Mutational analysis of a minibinder against a DUF1496 domain-containing protein

Target, a DUF1496 domain-containing protein from Enterobacterales: MNKKLKLTLGLSLSLLAINAYAVTWDELETVKTSEGFSPFEGCNESISCELLAEEGRYSVVQTQLGRDCESGGIWVVNAKNKQAVFMPKMTNCDFDIEKNAVVIYPQQGYANIYQGSTNATPSISEVELP

Starting binder, a minibinder of 81 residues: SVEELKEKALEIVKDYPSLKKIVEEFIEKLKKSKDVSELMKEFLKFLSDLEEEAEKVGLEKKSLLKVEEHVFIALYIVYNQ

Predicted complex (target, then binder):
Amino acid sequence: MNKKLKLTLGLSLSLLAINAYAVTWDELETVKTSEGFSPFEGCNESISCELLAEEGRYSVVQTQLGRDCESGGIWVVNAKNKQAVFMPKMTNCDFDIEKNAVVIYPQQGYANIYQGSTNATPSISEVELP
Amino acid sequence: SVEELKEKALEIVKDYPSLKKIVEEFIEKLKKSKDVSELMKEFLKFLSDLEEEAEKVGLEKKSLLKVEEHVFIALYIVYNQ
Repeated sequence: MNKKLKLTLGLSLSLLAINAYAVTWDELETVKTSEGFSPFEGCNESISCELLAEEGRYSVVQTQLGRDCESGGIWVVNAKNKQAVFMPKMTNCDFDIEKNAVVIYPQQGYANIYQGSTNATPSISEVELP
Repeated sequence: SVEELKEKALEIVKDYPSLKKIVEEFIEKLKKSKDVSELMKEFLKFLSDLEEEAEKVGLEKKSLLKVEEHVFIALYIVYNQ
């Protein structure tokens, strides 16, 4: 077996994998809750949506509920199995999510939100990764 | 639909009359309200009341999260109509 040939093919596949790794809003539109709701339908077309954190297959995404509710919906996403779960307690129209740290712990199986820019305080929201 | 989501939430808490009442009362507010800011404040109070009562009666955390998710989706549907 020619090892040089395997190495060349490996480099080509790595470049394709890097490009395919980036999540897009079109990919998020296929994501559903366990009950079949599609929280990201219309993201950045009819509603404002923002990617808050991304760690491999996992992300945390904010969906806007109208002009006056910037922190309307917060969702934890697994892009590989196309599932989302709701992060409760973060639905607050006056809440400034930019002042909080959003952290995904893939090995531990949770996503957390912390008050402030550090995980030195207790989390204010914690959701098991889907 | 809002009614399907209500029914799914109530099924989860069917054995807990106090949780059932909390869910039913919020869904009624949802049907009557047109004020998004007030509805979101009522939702946050609903989450707090539900979580406090769920701890008292021993509802499992995974079940609690599903109730909260169903009710939020109902809120989402009404608000974006």

The site combines strand residues of the target, including Gly72, Gly73, Trp75 and Phe86, with loops carrying Glu35, Phe37, Leu65 and Pro88 to Cys93. The binder meets it mainly through helices 3 and 4, with helix 1 reaching target Glu35. All structures and binding effects described here come from computation, not experiment. Every mutation is in the binder, and each variant is compared with its parent, the best design up to that point.

Variant 1. L65H+Y76H is predicted to bind the target more tightly than its parent, the starting design. Both positions lie in helix 4. Binder Leu65 packs on target Pro88, whereas the more polar His65 only grazes target Glu126. His76 keeps the packing of Tyr76 against target Phe37 and Leu65, using a smaller ring. Neither histidine adds a firm contact, so the contacts do not explain the gain. Both mutations are carried forward.

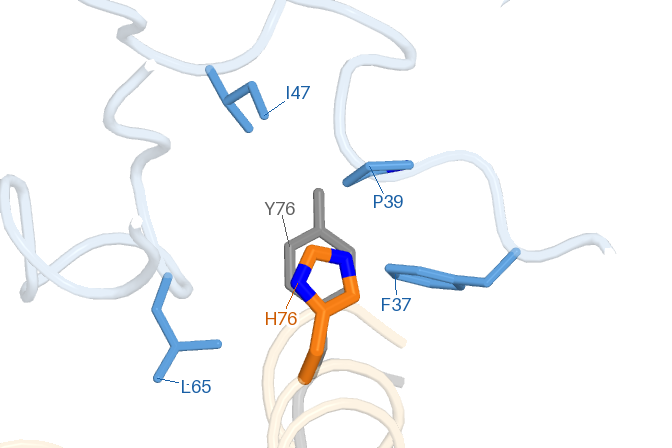
Y76H beside target Phe37, Pro39, Ile47 and Leu65, with the old side chain in gray, the new one in orange and target residues in blue. These views use one predicted model apiece and draw its polar contacts as dashes; a bond that most other predictions lack is treated as absent in the text.

Variant 2. Predicted binding strength for S37V+E68K is far below that of the parent. In the parent, Ser37 of helix 3 brushes target Cys93, and Glu68 of helix 4 packs on target Pro88. The variant cannot be placed on the target with confidence. Reversing the charge at position 68, near target Lys89, could be unfavorable, as could a branched valine at position 37, but the two effects cannot be separated. The parent is retained.

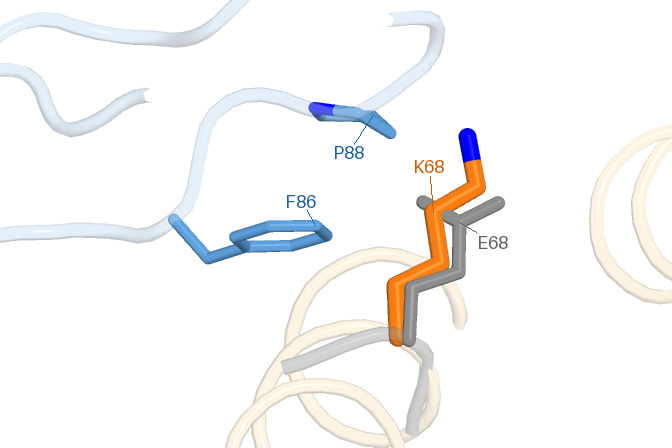
E68K near target Phe86 and Pro88, with the variant superimposed on the parent's pose.

Variant 3. The V36L+H70Y form is expected to grip the target about as tightly as the parent. Val36 of helix 3 packs on target Leu65 and Cys69, while the longer Leu36 makes only glancing contact with target Leu65. In helix 4, Tyr70 keeps the packing of His70 on target Glu35 and adds a hydrogen bond to it. Binder Glu69 also gains packing on target Trp75. Gains and losses may cancel, or both may be minor. Neither mutation is kept.

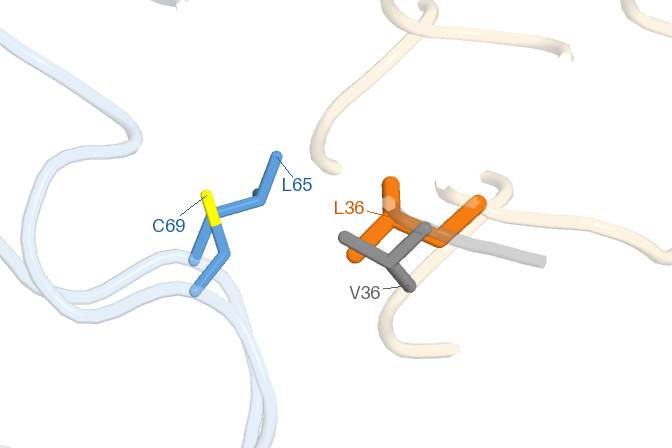
V36L beside target Leu65 and Cys69.

Variant 4. K41H+E51Y engages the target far less strongly than the parent in the prediction. Both positions are in helix 3, where Lys41 lies in marginal contact with target Asp94 and Glu51 forms a salt bridge with target Lys89. No reliable pose emerges for the variant. Each mutation removes a charge that complements the target, and tyrosine cannot reproduce the salt bridge, so weaker electrostatic attraction is a plausible cause. The parent stands.

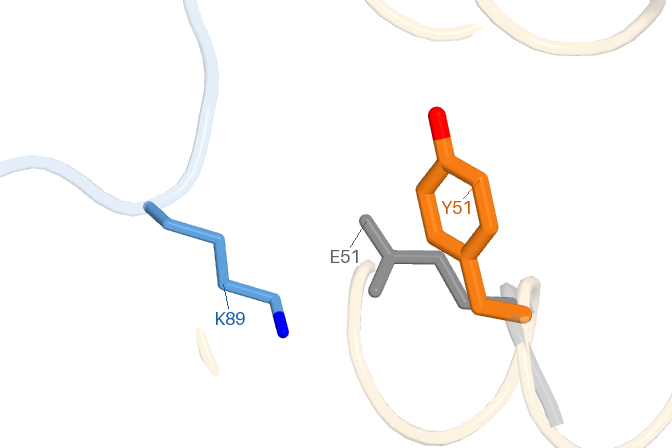
E51Y near target Lys89, with the variant superimposed on the parent's pose.

Variant 5. With H70R+Y79F, the binder is predicted to be a much looser partner than the parent. Arg70 keeps the packing of His70 on target Glu35 and adds a salt bridge. Near the end of helix 4, Tyr79 packs on target Leu65, but Phe79, lacking the hydroxyl, rests on target Glu70 instead. The pose shifts: binder Met40 leaves target Leu65 and Cys93 for target Glu70, and binder Lys66 loses its hydrogen bond to target Ser34. The disturbed packing appears to outweigh the new ion pair, and the variant is discarded.

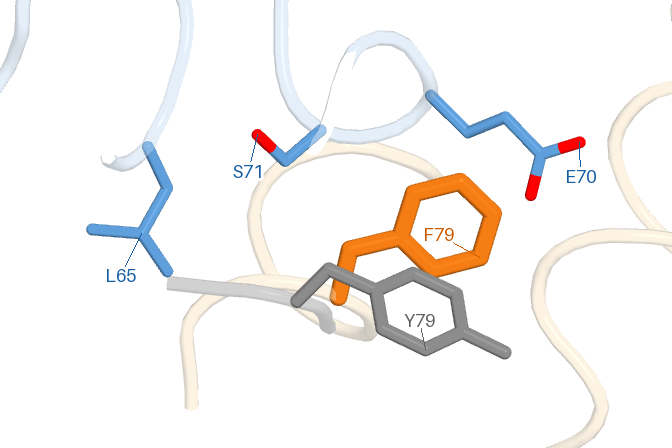
Y79F with target Leu65, Glu70 and Ser71.

Variant 6. Computed binding strength for H70R+H76Y is higher than for the parent. Arg70 again pairs with target Glu35. His76 packs on target Phe37 and Leu65, and the restored Tyr76 extends this packing to target Pro39, Thr63 and Trp75. It also hydrogen-bonds to target Thr63 and the backbone of target Pro39, which suggests a pocket suited to a ring with a polar tip. Binder His65 now packs on target Pro88 and hydrogen-bonds to the backbone of target Phe86. Neither mutation can be credited alone, but the tolerance of Arg70 here points to Y79F as the likelier liability in variant 5. This design becomes the parent.

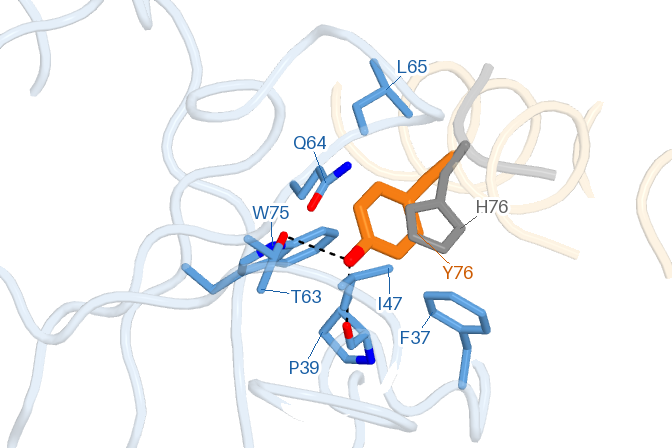
H76Y among target Phe37, Pro39, Ile47, Thr63, Gln64, Leu65 and Trp75.

Variant 7. The E51W+F72Q form is predicted to grip the target far less tightly than the parent. Tryptophan removes the charge that lets Glu51 pair with target Lys89. Glutamine replaces Phe72 of helix 4, whose ring lies on target Gly73, Trp75 and Phe86. The variant has no dependable pose. Glycine leaves room for a flat ring between the target's aromatic residues, and a polar amide probably fills that space poorly, although the lost salt bridge may also matter. Both mutations are dropped.

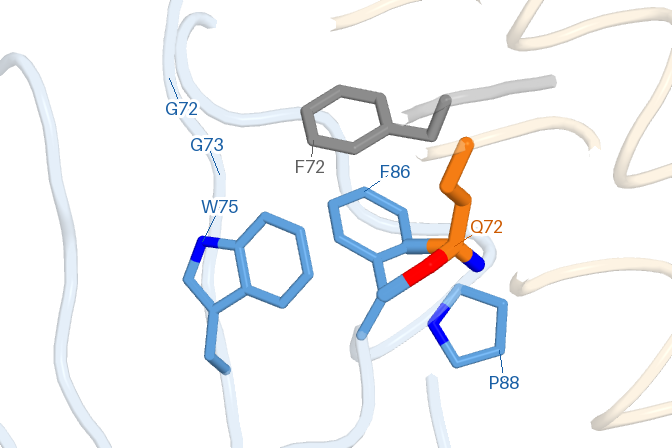
F72Q with target Gly72, Gly73, Trp75, Phe86 and Pro88.

Variant 8. F43I+E51A is modelled as engaging the target much more weakly than the parent. Phe43 of helix 3 packs on target Phe86 and Glu51 pairs with target Lys89, while neither of the shorter replacements holds a stable contact. Binder Met40 also loses target Leu65, binder Phe72 loses target Trp75, and the hydrogen bonding of binder Tyr76 rearranges. Lost reach from helix 3 may unsettle the wider interface. All three Glu51 replacements fare badly, though each comes with a second mutation. The parent is unchanged.

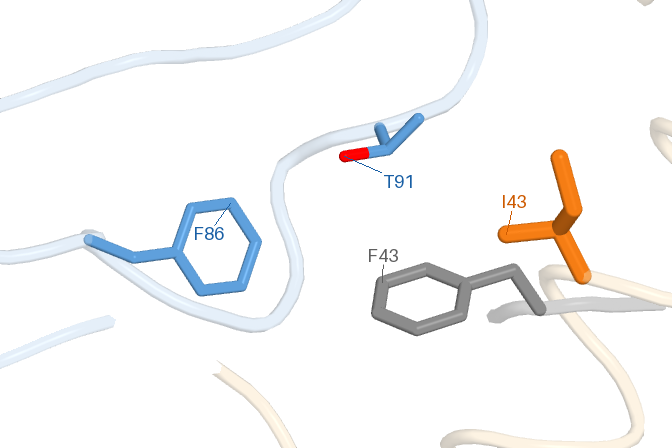
F43I near target Phe86 and Thr91.

Variant 9. The K66Y+F72R design is a far looser predicted binder than the parent. In helix 4 of the parent, Lys66 hydrogen-bonds to target Ser34 and Phe72 covers target Gly73, Trp75 and Phe86. The variant's position on the target is unresolved. Arginine would bring a charge into a largely nonpolar patch, and together with variant 7 this suggests that position 72 prefers a hydrophobic ring. The loss of Lys66 could also contribute. Neither mutation is adopted.

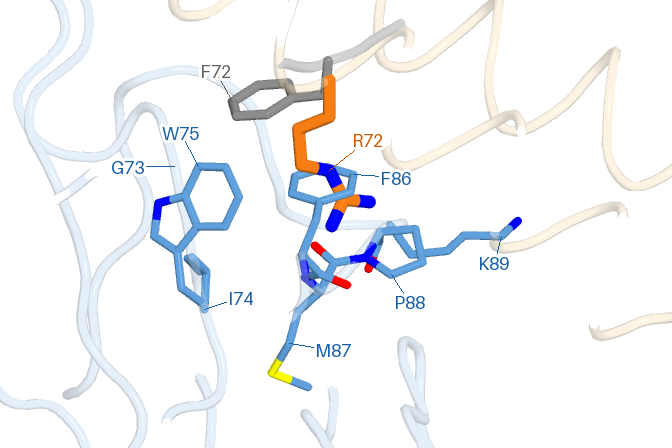
F72R near target Gly73, Ile74, Trp75 and Phe86 to Lys89, with the variant superimposed on the parent's pose.

Variant 10. For K66I+V71M, computed binding strength falls far below the parent's. Ile66 cannot replace the hydrogen bond from Lys66 to target Ser34, and position 71, also in helix 4, has no lasting target contact as valine or methionine. Binder Lys8 loses its salt bridge with target Glu35, and binder Glu69 comes close to that same negative charge. Binder Val36 and Met40 both lose target Leu65. Lys66 may help to position the acidic loop, though Met71 could also disturb the binder's own packing. The parent is kept.

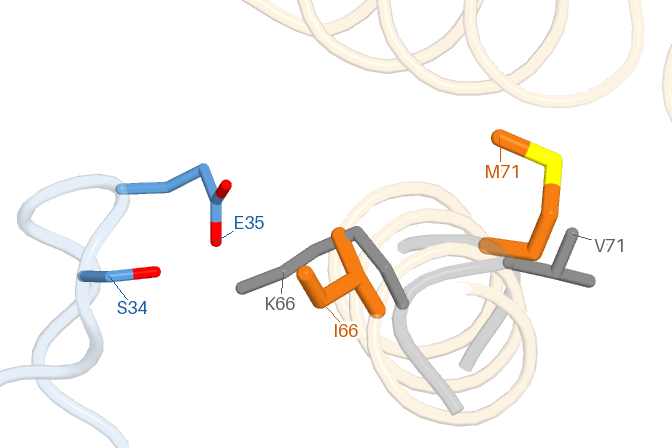
K66I+V71M with target Ser34 and Glu35.

Variant 11. The L39I+L44S form is expected to hold the target more tightly than the parent. Both positions are in helix 3, and neither Leu39 nor Ile39 makes a persistent target contact. Leu44 packs on target Thr91 and Asn92, whereas the small Ser44 only skims these and target Met90. Binder Met40 gains packing on target Gly72 and Asn92, and binder Ile73 on target Glu35. A smaller, polar residue may let helix 3 settle against this loop, but an indirect effect of Ile39 is not excluded. Both mutations pass into the new parent.

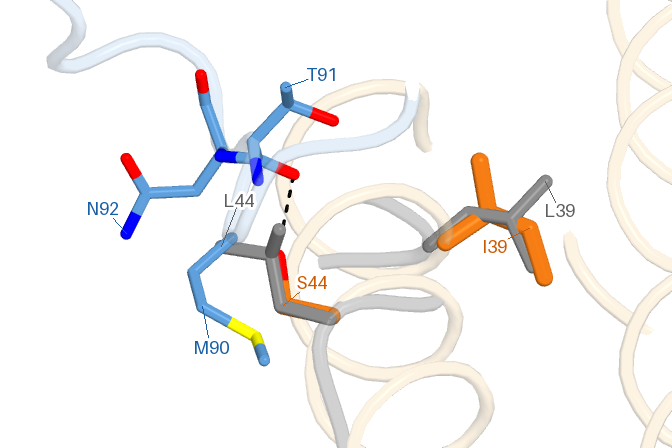
L39I+L44S with target Met90, Thr91 and Asn92.

Variant 12. L5A+K8E is predicted to engage the target less strongly than the parent. From helix 1, Leu5 packs on target Glu35 and Lys8 forms a salt bridge with it. Ala5 loses the contact, and Glu8 places a negative charge beside the target's carboxylate. Binder Ile73 also loses target Trp75. Repulsion and reduced packing are both plausible causes, and the variant is set aside.

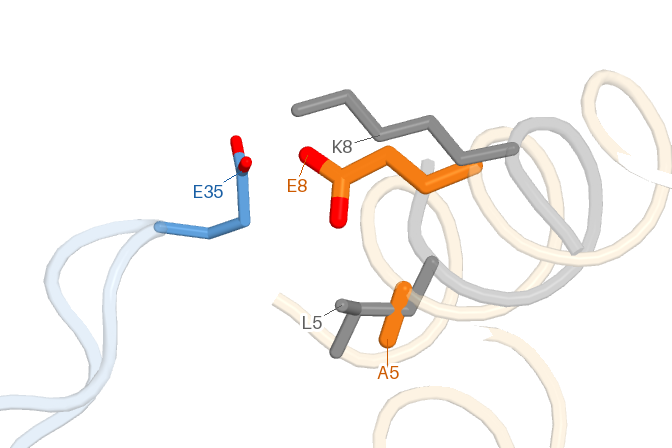
L5A+K8E beside target Glu35.

Variant 13. S48D+K66Q yields a looser binder than the parent in the calculation. Ser48 of helix 3 just reaches target Met90, while Asp48 forms a salt bridge with target Lys89. Gln66, although polar, does not maintain the hydrogen bond of Lys66 to target Ser34, and binder Met40 loses target Asn92. The new ion pair does not secure a net gain. Tyrosine, isoleucine and glutamine at position 66 all accompany weaker predicted binding, consistent with a preference for a positive charge there. The parent stays.

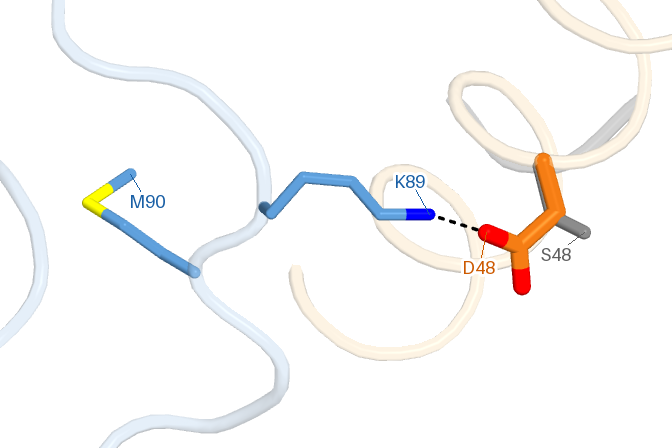
S48D near target Lys89 and Met90.

Variant 14. Modelled binding strength for L75M+Y76W is lower than for the parent. In helix 4, Met75 retains little of the packing of Leu75 on target Leu65. Trp76 reaches target Ile47 and Gln64, but gives up target Trp75 and the hydrogen bonds that Tyr76 makes to target Thr63 and the backbone of target Pro39. Nearby, binder Ile73 loses target Trp75 and binder Ile77 loses target Phe37. Extra ring area seems a poor exchange for the hydroxyl, though Met75 may share responsibility. Neither mutation is retained.

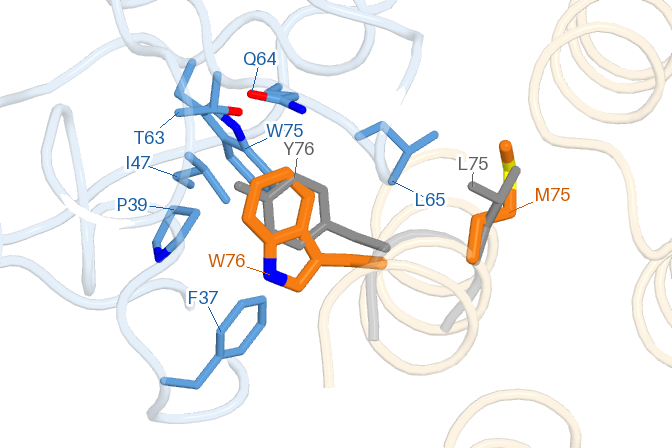
L75M+Y76W among target Phe37, Pro39, Ile47, Thr63, Gln64, Leu65 and Trp75.

Variant 15. The M40Y+H65M form is computed to grip the target much less tightly than the parent. Tyr40 keeps most contacts of Met40 in helix 3, exchanges target Thr91 for Cys69 and Met90, and hydrogen-bonds to the backbone of target Gly72. Met65 packs on target Val127, abandoning the contacts of His65 with target Pro88 and the Phe86 backbone. Binder Ile73 loses target Trp75, and binder Tyr79 loses target Leu65. Either the bulkier Tyr40 or the loss of the histidine may loosen helix 4. The parent remains.

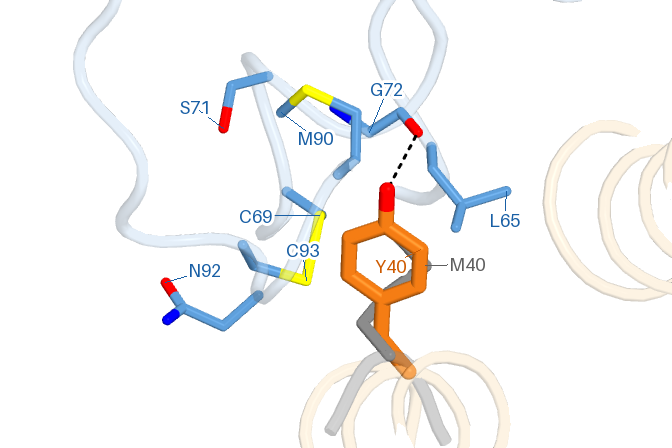
M40Y among target Leu65, Cys69, Ser71, Gly72, Met90, Asn92 and Cys93.

Variant 16. E69Y+N80V engages the target far more weakly than the parent in the model. In helix 4 of the parent, Glu69 packs on target Phe86 and hydrogen-bonds to its backbone, while Asn80 packs on target Leu65 and hydrogen-bonds to the backbone of target Gln64 and Gly66. The variant adopts a different pose. Val80 has no stable contact, and Tyr69 hydrogen-bonds to target Thr63 and the Pro39 backbone, in the pocket that Tyr76 occupies in the parent. The original polar residues may fix the register of the helix. The variant is not kept.

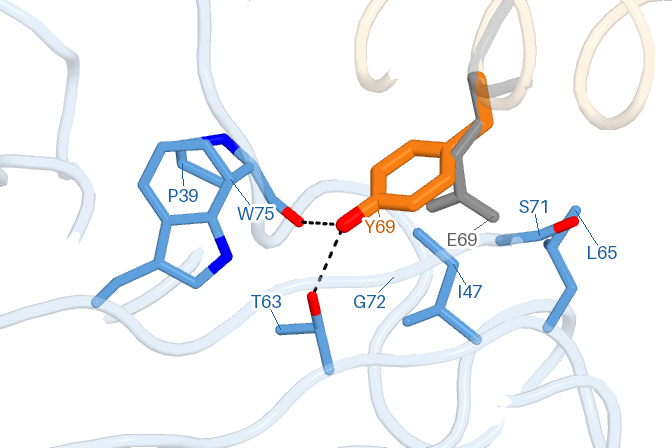
E69Y with target Pro39, Ile47, Thr63, Leu65, Ser71, Gly72 and Trp75, with the parent binder superimposed on the new pose.

The best design overall is variant 11, which differs from the start by L39I+L44S+L65H+H70R. It is predicted to bind far more tightly than the starting design, and its interface is modelled with confidence.

Final binder: SVEELKEKALEIVKDYPSLKKIVEEFIEKLKKSKDVSEIMKEFSKFLSDLEEEAEKVGLEKKSLHKVEERVFIALYIVYNQ

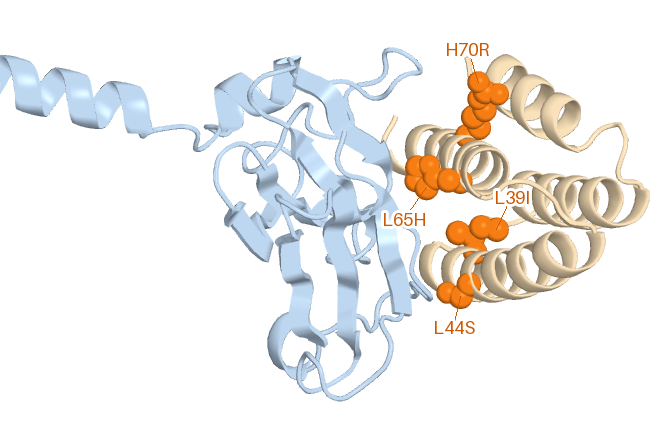
The final complex, with the target in pale blue, the binder in pale orange and side chains that differ from the start as orange spheres.

Since the mutations come in pairs, preferences at single positions are inferences. The predictions favor an interface carried by helix 4, with Phe72 over target Gly73, Trp75 and Phe86, and Tyr76 placing its hydroxyl by target Pro39 and Thr63. Polar side chains at binder positions 65, 69 and 80, here histidine, glutamate and asparagine, hydrogen-bond to the target's backbone. Binder Val36, Met40, Leu75 and Tyr79 provide packing around target Leu65, and binder Phe43 covers target Phe86. The loop bearing target Ser34 and Glu35 appears to favor positive side chains, supplied by binder Lys8, Lys66 and Arg70, and a small residue suits binder position 44. Glu51 is best left in place, although its salt bridge with target Lys89 is not a steady feature of the final model.

The predictions argue against an acidic residue at binder position 8, polar or charged replacements for Phe72, and loss of the hydroxyl at Tyr79. They also disfavor larger rings at binder positions 40, 69 and 76, where new local contacts come with lost packing elsewhere or a different pose.